# Designing an antibody against a large polyvalent protein associated domain

This site asked an antibody to cover a largely polar surface, where acidic and amide side chains lay among a few hydrophobic ones. Burying polar groups strips away their water, so a binder has to repay that cost with suitable partners and a close fit. The target was a large polyvalent protein associated domain-containing protein, possibly a single domain of it.

Target sequence: MWKNLKIENVGAIERCVAEFQIWAHNILPYGKMKIKIYESQEGKFYGYTDIRIIRKFDDSPEGAVGHGKTIEEALMDTVNHFMQIANEDYPAYEYPNGLPEEKIVYSDYSDF

Starting antibody Fv: VH: EVKLQESGPSLVKPSQTLSLTCSVTGDSITSESWSWIRQFPGNRLEYMGFVHPGGGAAYNPSLKSRISITRDTSKNQYYLDLNSVTTEDTAVYYCANRRGDYWGQGTTVTVSS VL: DIELTQSPATLSVTPGNSVSISCRASQSLSVGGFTNFLFWYQQKSHESPRLLIKYASMLASGIPSRFSGSGSGTDFTLSINSVETEDLAVYFCQQSLKRLRTFGGGTKLEIK

Backbone model:
Amino acid sequence: MWKNLKIENVGAIERCVAEFQIWAHNILPYGKMKIKIYESQEGKFYGYTDIRIIRKFDDSPEGAVGHGKTIEEALMDTVNHFMQIANEDYPAYEYPNGLPEEKIVYSDYSDF
Amino acid sequence: EVKLQESGPSLVKPSQTLSLTCSVTGDSITSESWSWIRQFPGNRLEYMGFVHPGGGAAYNPSLKSRISITRDTSKNQYYLDLNSVTTEDTAVYYCANRRGDYWGQGTTVTVSS
Amino acid sequence: DIELTQSPATLSVTPGNSVSISCRASQSLSVGGFTNFLFWYQQKSHESPRLLIKYASMLASGIPSRFSGSGSGTDFTLSINSVETEDLAVYFCQQSLKRLRTFGGGTKLEIK
């Protein structure tokens, strides 16, 4: 069982167990983002978005991260975290057409 | 498992700078945002500010002239400096990740002559 | 700043009965009609706050299912079904809609 592997000089192993396409046309300039869900050796699930949002206070990109006891919990947590970051800097009352194109960065496939 | 631990003085004199350290284990401090929150006598909680993964910080406007939150990525620690303290700064100080999943145990700081 | 008003300030309950705690926000915490940026924390004597509920209704990791959250917009409720003696604590709501997070004043749950 991969969860019990202990390999010298390896600190952790995580398995990608799901990838989701999330369609949100009113928020995302290209209509969608991807979320990958990983399972840790301890059986906890982590989600990561392929989109990062350029933060207003330092112009640095920040991606969303979620976690949960199931794939679905981790997915929901990741989506909620993404919405929180987006709303902090680009709330709908100031950005009725969603996130500005220039304020998002998509991860390179080699980074995701 | 992510763990946070506050350290620093328990007694600070008025007009001095309160300096606290949060030591983080189980995750890199560059992976998310990290906060300082304090709790006054009588249970009121106040969000003080946070440091961002990119190294920048944002602060509660009521503290902005007196507060600094910094980090040292090589030690996996982040810091609170609060200048010109008064007895009104007496509180329990917590470090926590910004999402609120992980909190330190808190450190009591008394500002007294 | 977003003000959060909790009620009641103090609540006494016999173990096995259920309780509800209210949190009202000075402005809507809802984004997109779905996500509500309202969180609930439990704080036992001499302990740090413990996250109970995320995004108004999502149970945090490790939290018993007798805890639940509901509400949207400006009105939110934390419910504890069949209260246990270990639930003696102060309960806080917290908004994370704005970069400056704010907390409610707390509700003390006493066990009788």

All structures and binding effects here were computed, and only experiments could confirm them. Antibody residues are marked HC (heavy chain) or LC (light chain), and unmarked residues belong to the target. Numbering runs sequentially along each chain.

In the starting model, CDR-H2 met the loop carrying Phe57 and Asp58, while CDR-H3 reached Val65, His67, Asp77, His81 and Glu88. The light chain lay along the helix from Glu73 to Asp89. Each variant was made from, and compared with, the best design so far, called the reference.

## 1. HC G54S

HC G54S ranked about level with the starting design and was not kept. HC Gly54, in CDR-H2, had only grazed Asp58 and Ser60. Serine hydrogen-bonded to Asp58, and HC His52 gained a hydrogen bond to Ser60. These bonds may have done little more than replace those made to water.

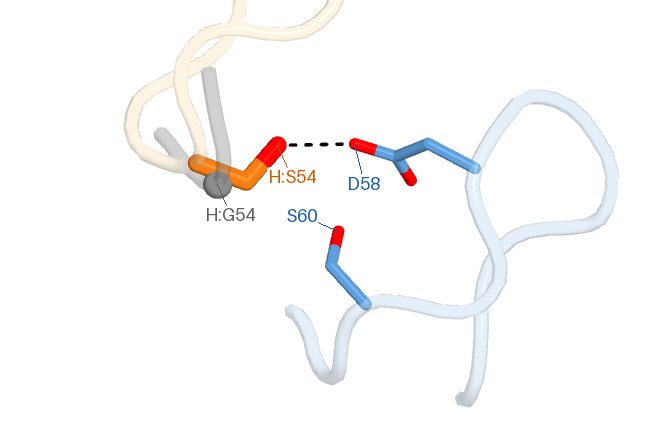
HC G54S beside Asp58 and Ser60, with the old side chain in gray, the new one in orange and target residues in blue. These views use one predicted model apiece and draw its polar contacts as dashes; the text follows the consensus of the predictions, so the two can differ.

## 2. HC R98E

HC R98E was predicted to weaken binding greatly. HC Arg98, in CDR-H3, had formed a salt bridge with Glu88, and with glutamate there the antibody could not be placed reliably. Repulsion between the new carboxylate and Glu88 was a plausible cause.

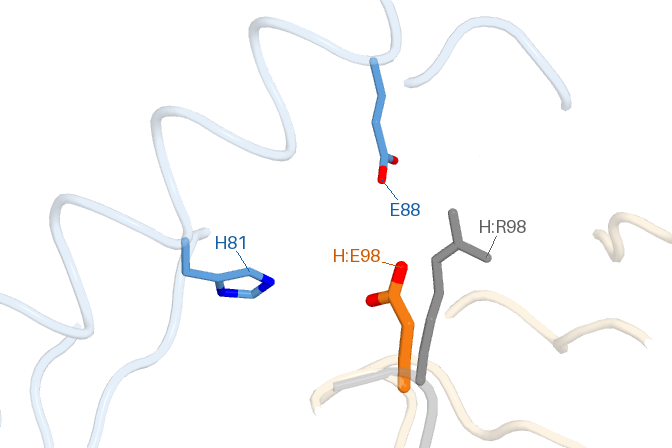
HC R98E shown with the target's His81 and Glu88.

## 3. HC G54K

With HC G54K, the design ranked far lower. Glycine's faint contact with Asp58 and Ser60 gave way to an uncertain binding arrangement. Although lysine could in principle pair with Asp58, its long side chain may not have fitted a space that had accepted serine.

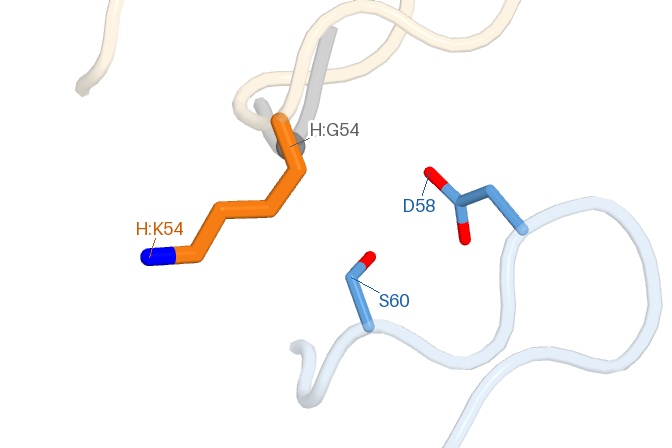
HC G54K near the target's Asp58 and Ser60.

## 4. LC L97F

LC L97F ranked higher and became the reference. LC Leu97, in CDR-L3, had hydrogen-bonded to Asn87 through its backbone. Phenylalanine preserved that bond and also rested against Asn87, suggesting that a flat ring covered this part of the helix better than a branched side chain.

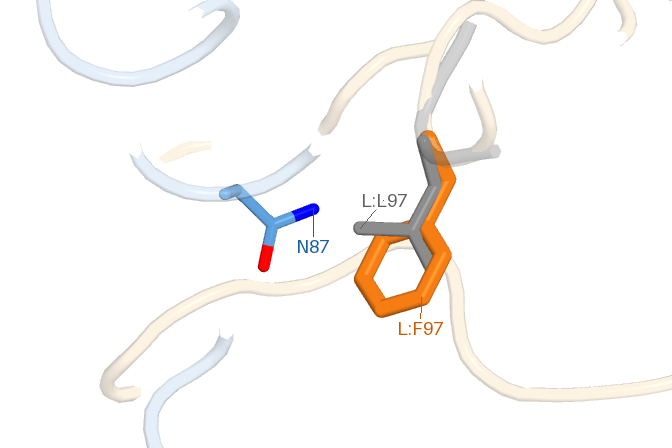
LC L97F next to the target's Asn87.

## 5. HC S33T + HC F50Y + LC R101P

The combination HC S33T + HC F50Y + LC R101P ranked far lower. In the reference, HC Ser33 had skimmed Glu62, HC Phe50 had leaned on Phe57, and LC Arg101 had formed a salt bridge with Glu88. The variant gave no dependable model of the complex. Proline removed a charge and may have distorted CDR-L3, but no edit could be blamed individually.

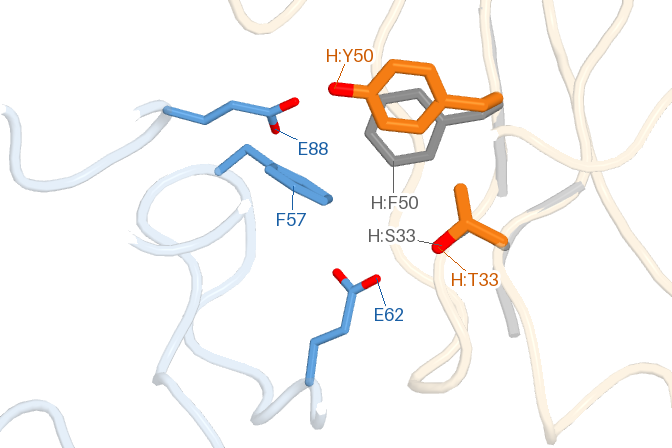
HC F50Y and HC S33T laid onto the earlier design's pose, with Phe57, Glu62 and Glu88.

## 6. LC Y55G

LC Y55G was predicted to weaken binding sharply. LC Tyr55, in CDR-L2, had lain against Asn80, which glycine scarcely reached. Packing appeared elsewhere, between HC Arg99 and His81, LC Phe34 and Met83, and LC Lys54 and Asp77, but apparently could not make up for the missing ring.

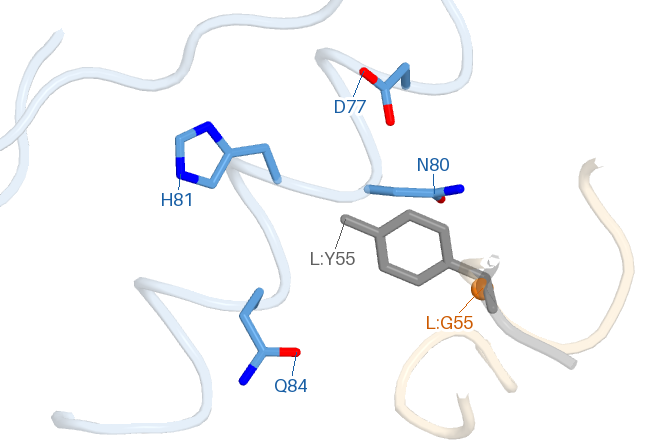
LC Y55G with the target's Asp77, Asn80, His81 and Gln84.

## 7. HC S33N + LC Y55K + LC R99K

Together, HC S33N + LC Y55K + LC R99K ranked far below the reference. HC Ser33 had been marginally in touch with Glu62, while LC Tyr55 had packed against Asn80 and LC Arg99 against Phe57. The new complex was too uncertain to interpret. Losing the tyrosine was a reasonable suspect after variant 6, though the other edits could have contributed.

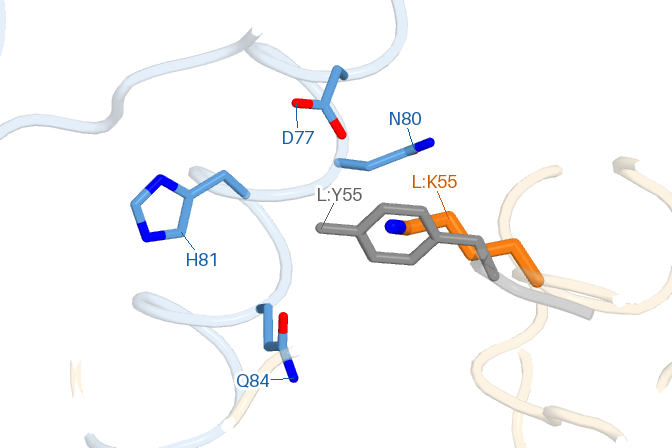
LC Y55K shown beside Asp77, Asn80, His81 and Gln84.

## 8. LC V31Y

LC V31Y was predicted to strengthen binding and was carried forward. In CDR-L1, valine had reached only Asn87, whereas tyrosine spread across Met83, Ala86 and Asn87. LC Phe34 also gained contact with Met76 and LC Thr35 with Met83, while HC His52 lost its packing against Ser60. The ring probably helped by covering nonpolar helix surface beyond valine's reach.

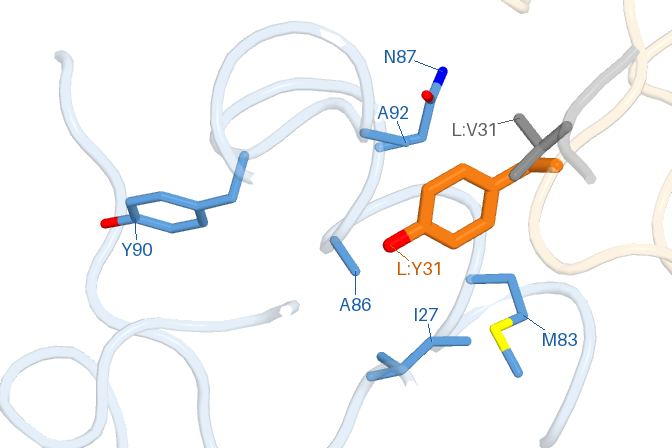
LC V31Y among Ile27, Met83, Ala86, Asn87, Tyr90 and Ala92.

## 9. HC D101E

HC D101E ranked higher, giving a new reference. Aspartate at this CDR-H3 position had hydrogen-bonded to His67. Glutamate, longer by a methylene group, kept the bond and added packing against the histidine. The closer fit seemed to outweigh its approach to the similarly charged Asp77.

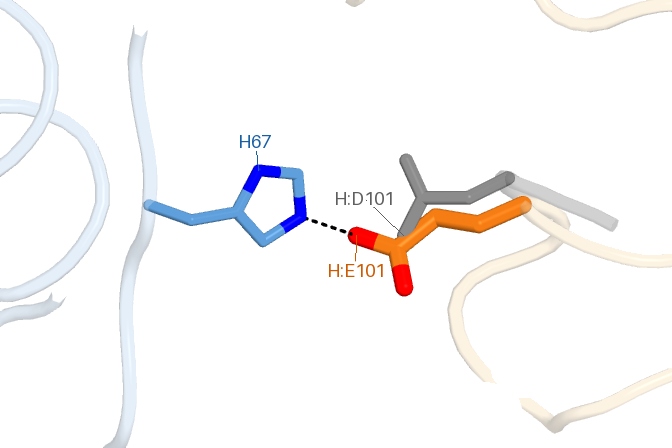
HC D101E beside the target's His67.

## 10. LC M58R

The LC M58R variant ranked lower. LC Met58, in CDR-L2, had sat against Met76 and Asp77, and arginine retained only the Met76 contact. Despite the acidic residues nearby it formed no salt bridge, so it apparently gave up packing without finding a partner for its charge.

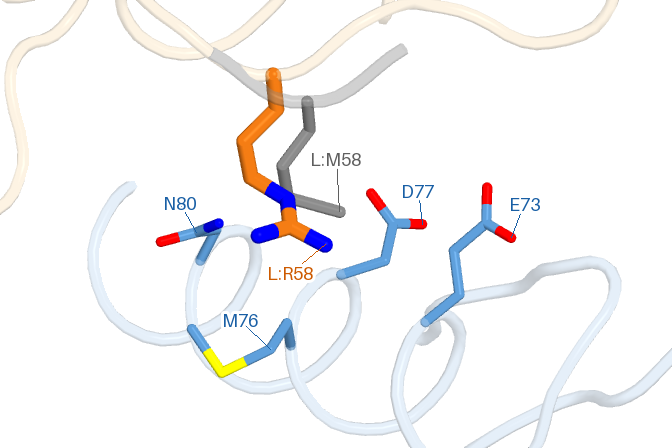
LC M58R with Glu73, Met76, Asp77 and Asn80.

## 11. LC Y55T

LC Y55T was predicted to weaken binding. Threonine packed against Asn80 as tyrosine had, and added a hydrogen bond to it. However, the antibody shifted, HC Glu101 lost its bond and packing with His67, and LC Thr35 no longer packed against Asn80. The large ring may have helped seat the antibody in a way that a local hydrogen bond could not.

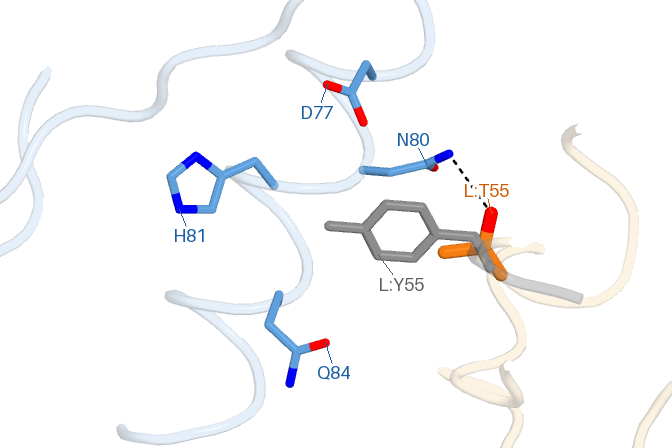
LC Y55T near Asp77, Asn80, His81 and Gln84.

## 12. HC H52S + LC T35V + LC S96G

HC H52S + LC T35V + LC S96G ranked higher, and all three edits entered the reference. HC His52 had by then been packing against Arg55, Phe57 and Glu62 and hydrogen-bonding to Asp58 and Glu62. Serine kept just the Phe57 contact and the Asp58 bond. LC Val35 stayed against Asn80 and Met83 without threonine's hydrogen bond to Asn80, and LC Gly96 kept the backbone bond to Gln84 while losing the side-chain one.

Elsewhere, HC Pro53 met Glu62, LC Phe34 met Met83, and HC Arg98 came near Arg55. LC Tyr31 lost contact with Ala86, as did LC Met58 with Met76. Burying fewer polar groups may have helped, but the contacts gave no clear explanation and no edit was tested alone.

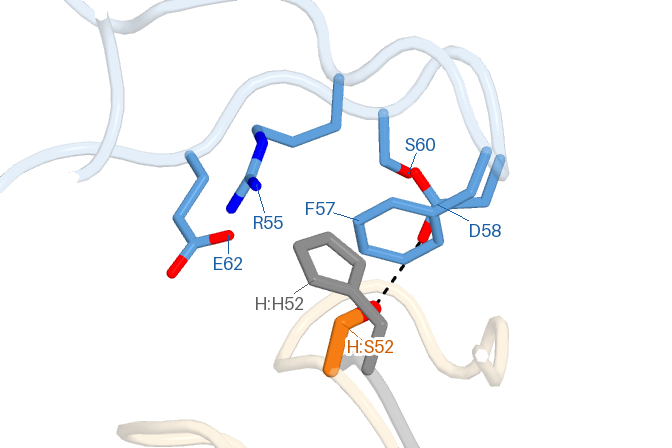
HC H52S with Arg55, Phe57, Asp58, Ser60 and Glu62.

## 13. LC R99K

LC R99K left predicted binding essentially unchanged, and the reference stood. LC Arg99, in CDR-L3, had touched Phe57 and formed a salt bridge with Asp89, close to the positive Arg55. Lysine kept only the Phe57 contact, and LC Met58 lost touch with Glu73. The lost attraction and the relieved repulsion may have roughly cancelled.

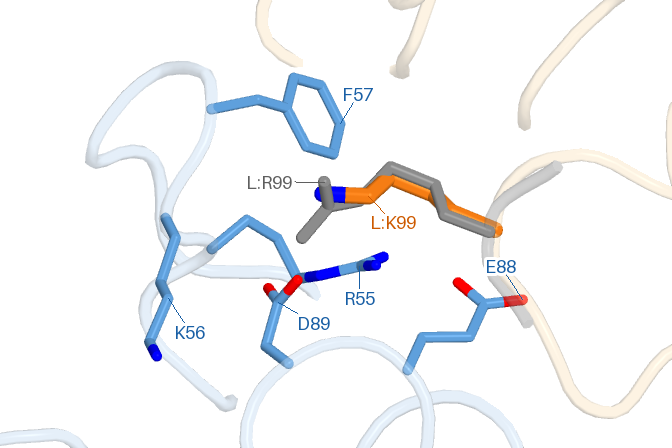
LC R99K among Arg55, Lys56, Phe57, Glu88 and Asp89.

## 14. LC V35Y

LC V35Y ranked about the same and was not adopted. Valine in this CDR-L1 position had contacted Asn80 and Met83, whereas tyrosine contacted Val79 and Met83. Meanwhile LC Tyr31 lost Ile27 and LC Phe34 lost Met83, so the added bulk seemed to redistribute packing without improving it.

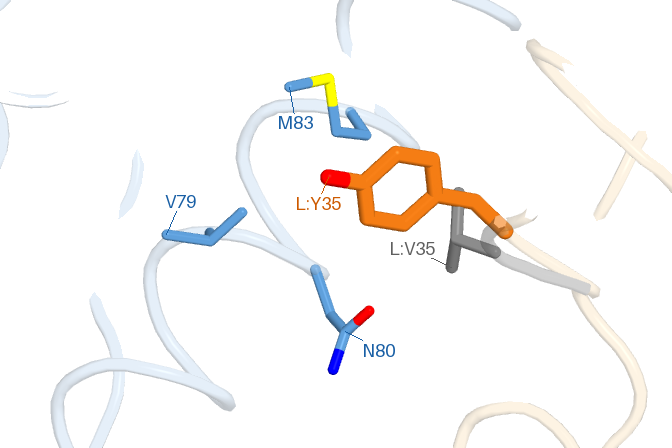
LC V35Y beside Val79, Asn80 and Met83.

## 15. LC F37D

LC F37D was predicted to weaken binding by a large margin. LC Phe37, in CDR-L1, had spanned Met83, Gln84 and Asn87, but aspartate reached only Gln84. Among other changes, LC Tyr31 lost Ile27 and LC Arg101 gained a hydrogen bond to Gln84. The edit probably cost both the ring's packing and the energy of placing a carboxylate against an acidic helix.

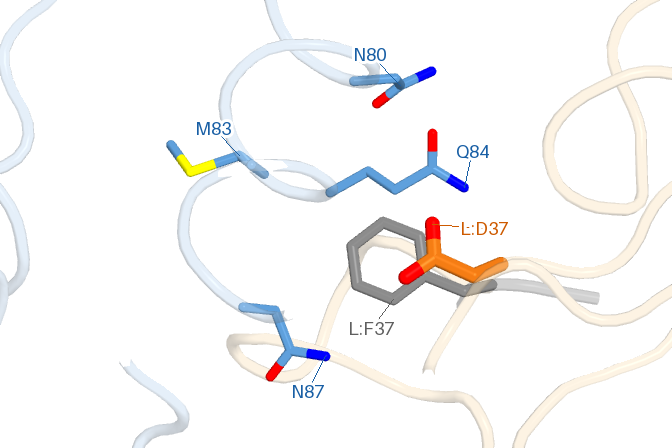
LC F37D with Asn80, Met83, Gln84 and Asn87.

## 16. HC R98I

HC R98I made no appreciable difference to the ranking, so arginine stayed. HC Arg98 had paired with Glu88 while lying near the like-charged Arg55, and isoleucine made no lasting target contact. The salt bridge thus looked dispensable in this reference. That suggested variant 2 had suffered more from adding a negative charge than from removing arginine, although the backgrounds differed.

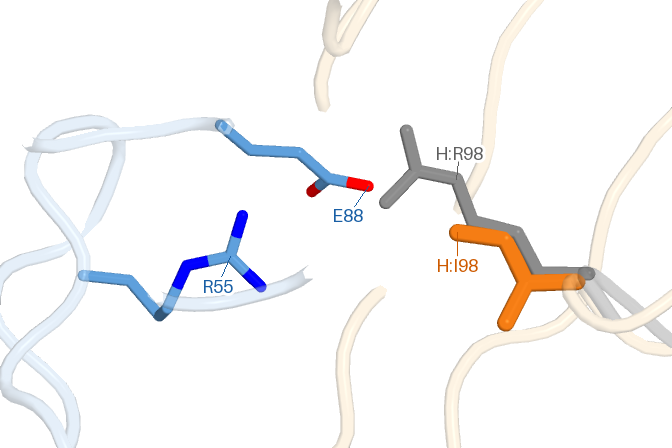
HC R98I shown with the target's Arg55 and Glu88.

## 17. HC R99N + LC F39R + LC R99W

The variant carrying HC R99N + LC F39R + LC R99W ranked lower. HC Arg99 had bonded to the Val65 backbone, paired with Asp77 and packed against His81, whereas asparagine only brushed Val65, His81 and Gln84. LC position 39 remained at the fringe of Gln84. LC Trp99 lay against Glu88 in place of arginine's contacts with Phe57 and Asp89, and LC Tyr31 lost Ile27. Removing HC Arg99 was a plausible cause, but was not isolated.

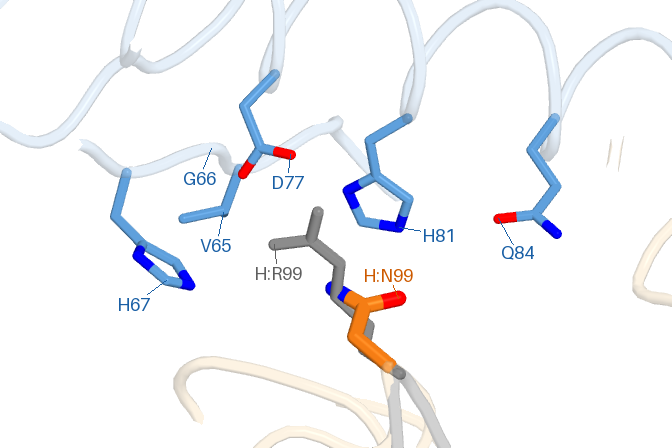
HC R99N with Val65, Gly66, His67, Asp77, His81 and Gln84.

## 18. HC S52K

HC S52K was predicted to weaken binding. Serine had touched Phe57 and hydrogen-bonded to Asp58. Lysine packed against Phe57, Asp58 and Glu62, formed a salt bridge with Asp58 and bonded to the Ser60 backbone, while HC Pro53 lost Glu62. These richer contacts did not explain the result, though immobilizing and desolvating a flexible lysine may have been costly.

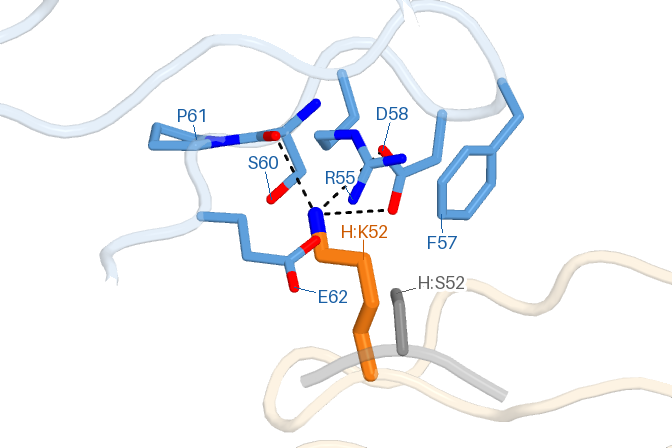
HC S52K among Arg55, Phe57, Asp58, Ser60, Pro61 and Glu62.

## The resulting design and what the predictions favored

Variant 12 was the best design overall and ranked far higher than the start, with a confidently modelled interface. It carried HC H52S + HC D101E + LC V31Y + LC T35V + LC S96G + LC L97F.

Final sequence: VH: EVKLQESGPSLVKPSQTLSLTCSVTGDSITSESWSWIRQFPGNRLEYMGFVSPGGGAAYNPSLKSRISITRDTSKNQYYLDLNSVTTEDTAVYYCANRRGEYWGQGTTVTVSS VL: DIELTQSPATLSVTPGNSVSISCRASQSLSYGGFVNFLFWYQQKSHESPRLLIKYASMLASGIPSRFSGSGSGTDFTLSINSVETEDLAVYFCQQGFKRLRTFGGGTKLEIK

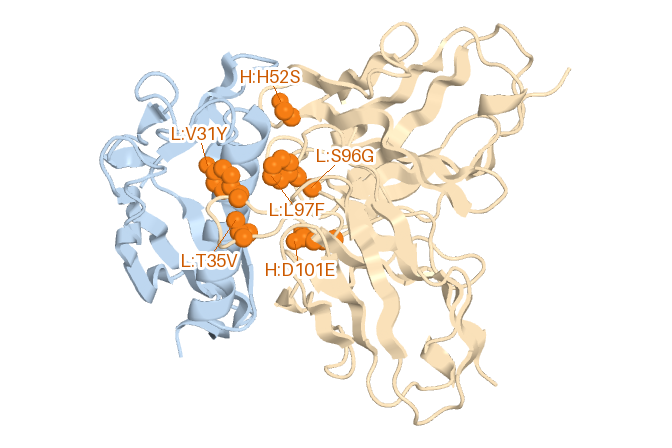
The whole final complex, with the target in pale blue, the antibody in pale orange and side chains that differ from the start as orange spheres.

The predictions favored aromatic side chains along the target helix: LC Tyr55 at Asn80, LC Phe37 and LC Tyr31 over Met83 and Asn87, and LC Phe97 at Asn87. Rings did not help everywhere, since tyrosine at LC 35 only matched valine. At LC 58, methionine was preferred to arginine.

On the heavy chain, they favored glutamate at HC 101 to reach His67, and small residues at HC 52 and HC 54 beside Asp58. The best design also retained HC Phe50 against Phe57, HC Arg99 and LC Lys54 paired with Asp77, and LC Arg101 paired with Glu88, although none was tested alone. The salt bridges from HC Arg98 and LC Arg99 each appeared expendable.

The changes to avoid were small or charged replacements for the rings at LC 37 and LC 55, a negative charge at HC 98, and lysine at HC 52 or HC 54. Polar as this site was, well-fitted packing improved predicted binding more reliably than added hydrogen bonds or positive charge.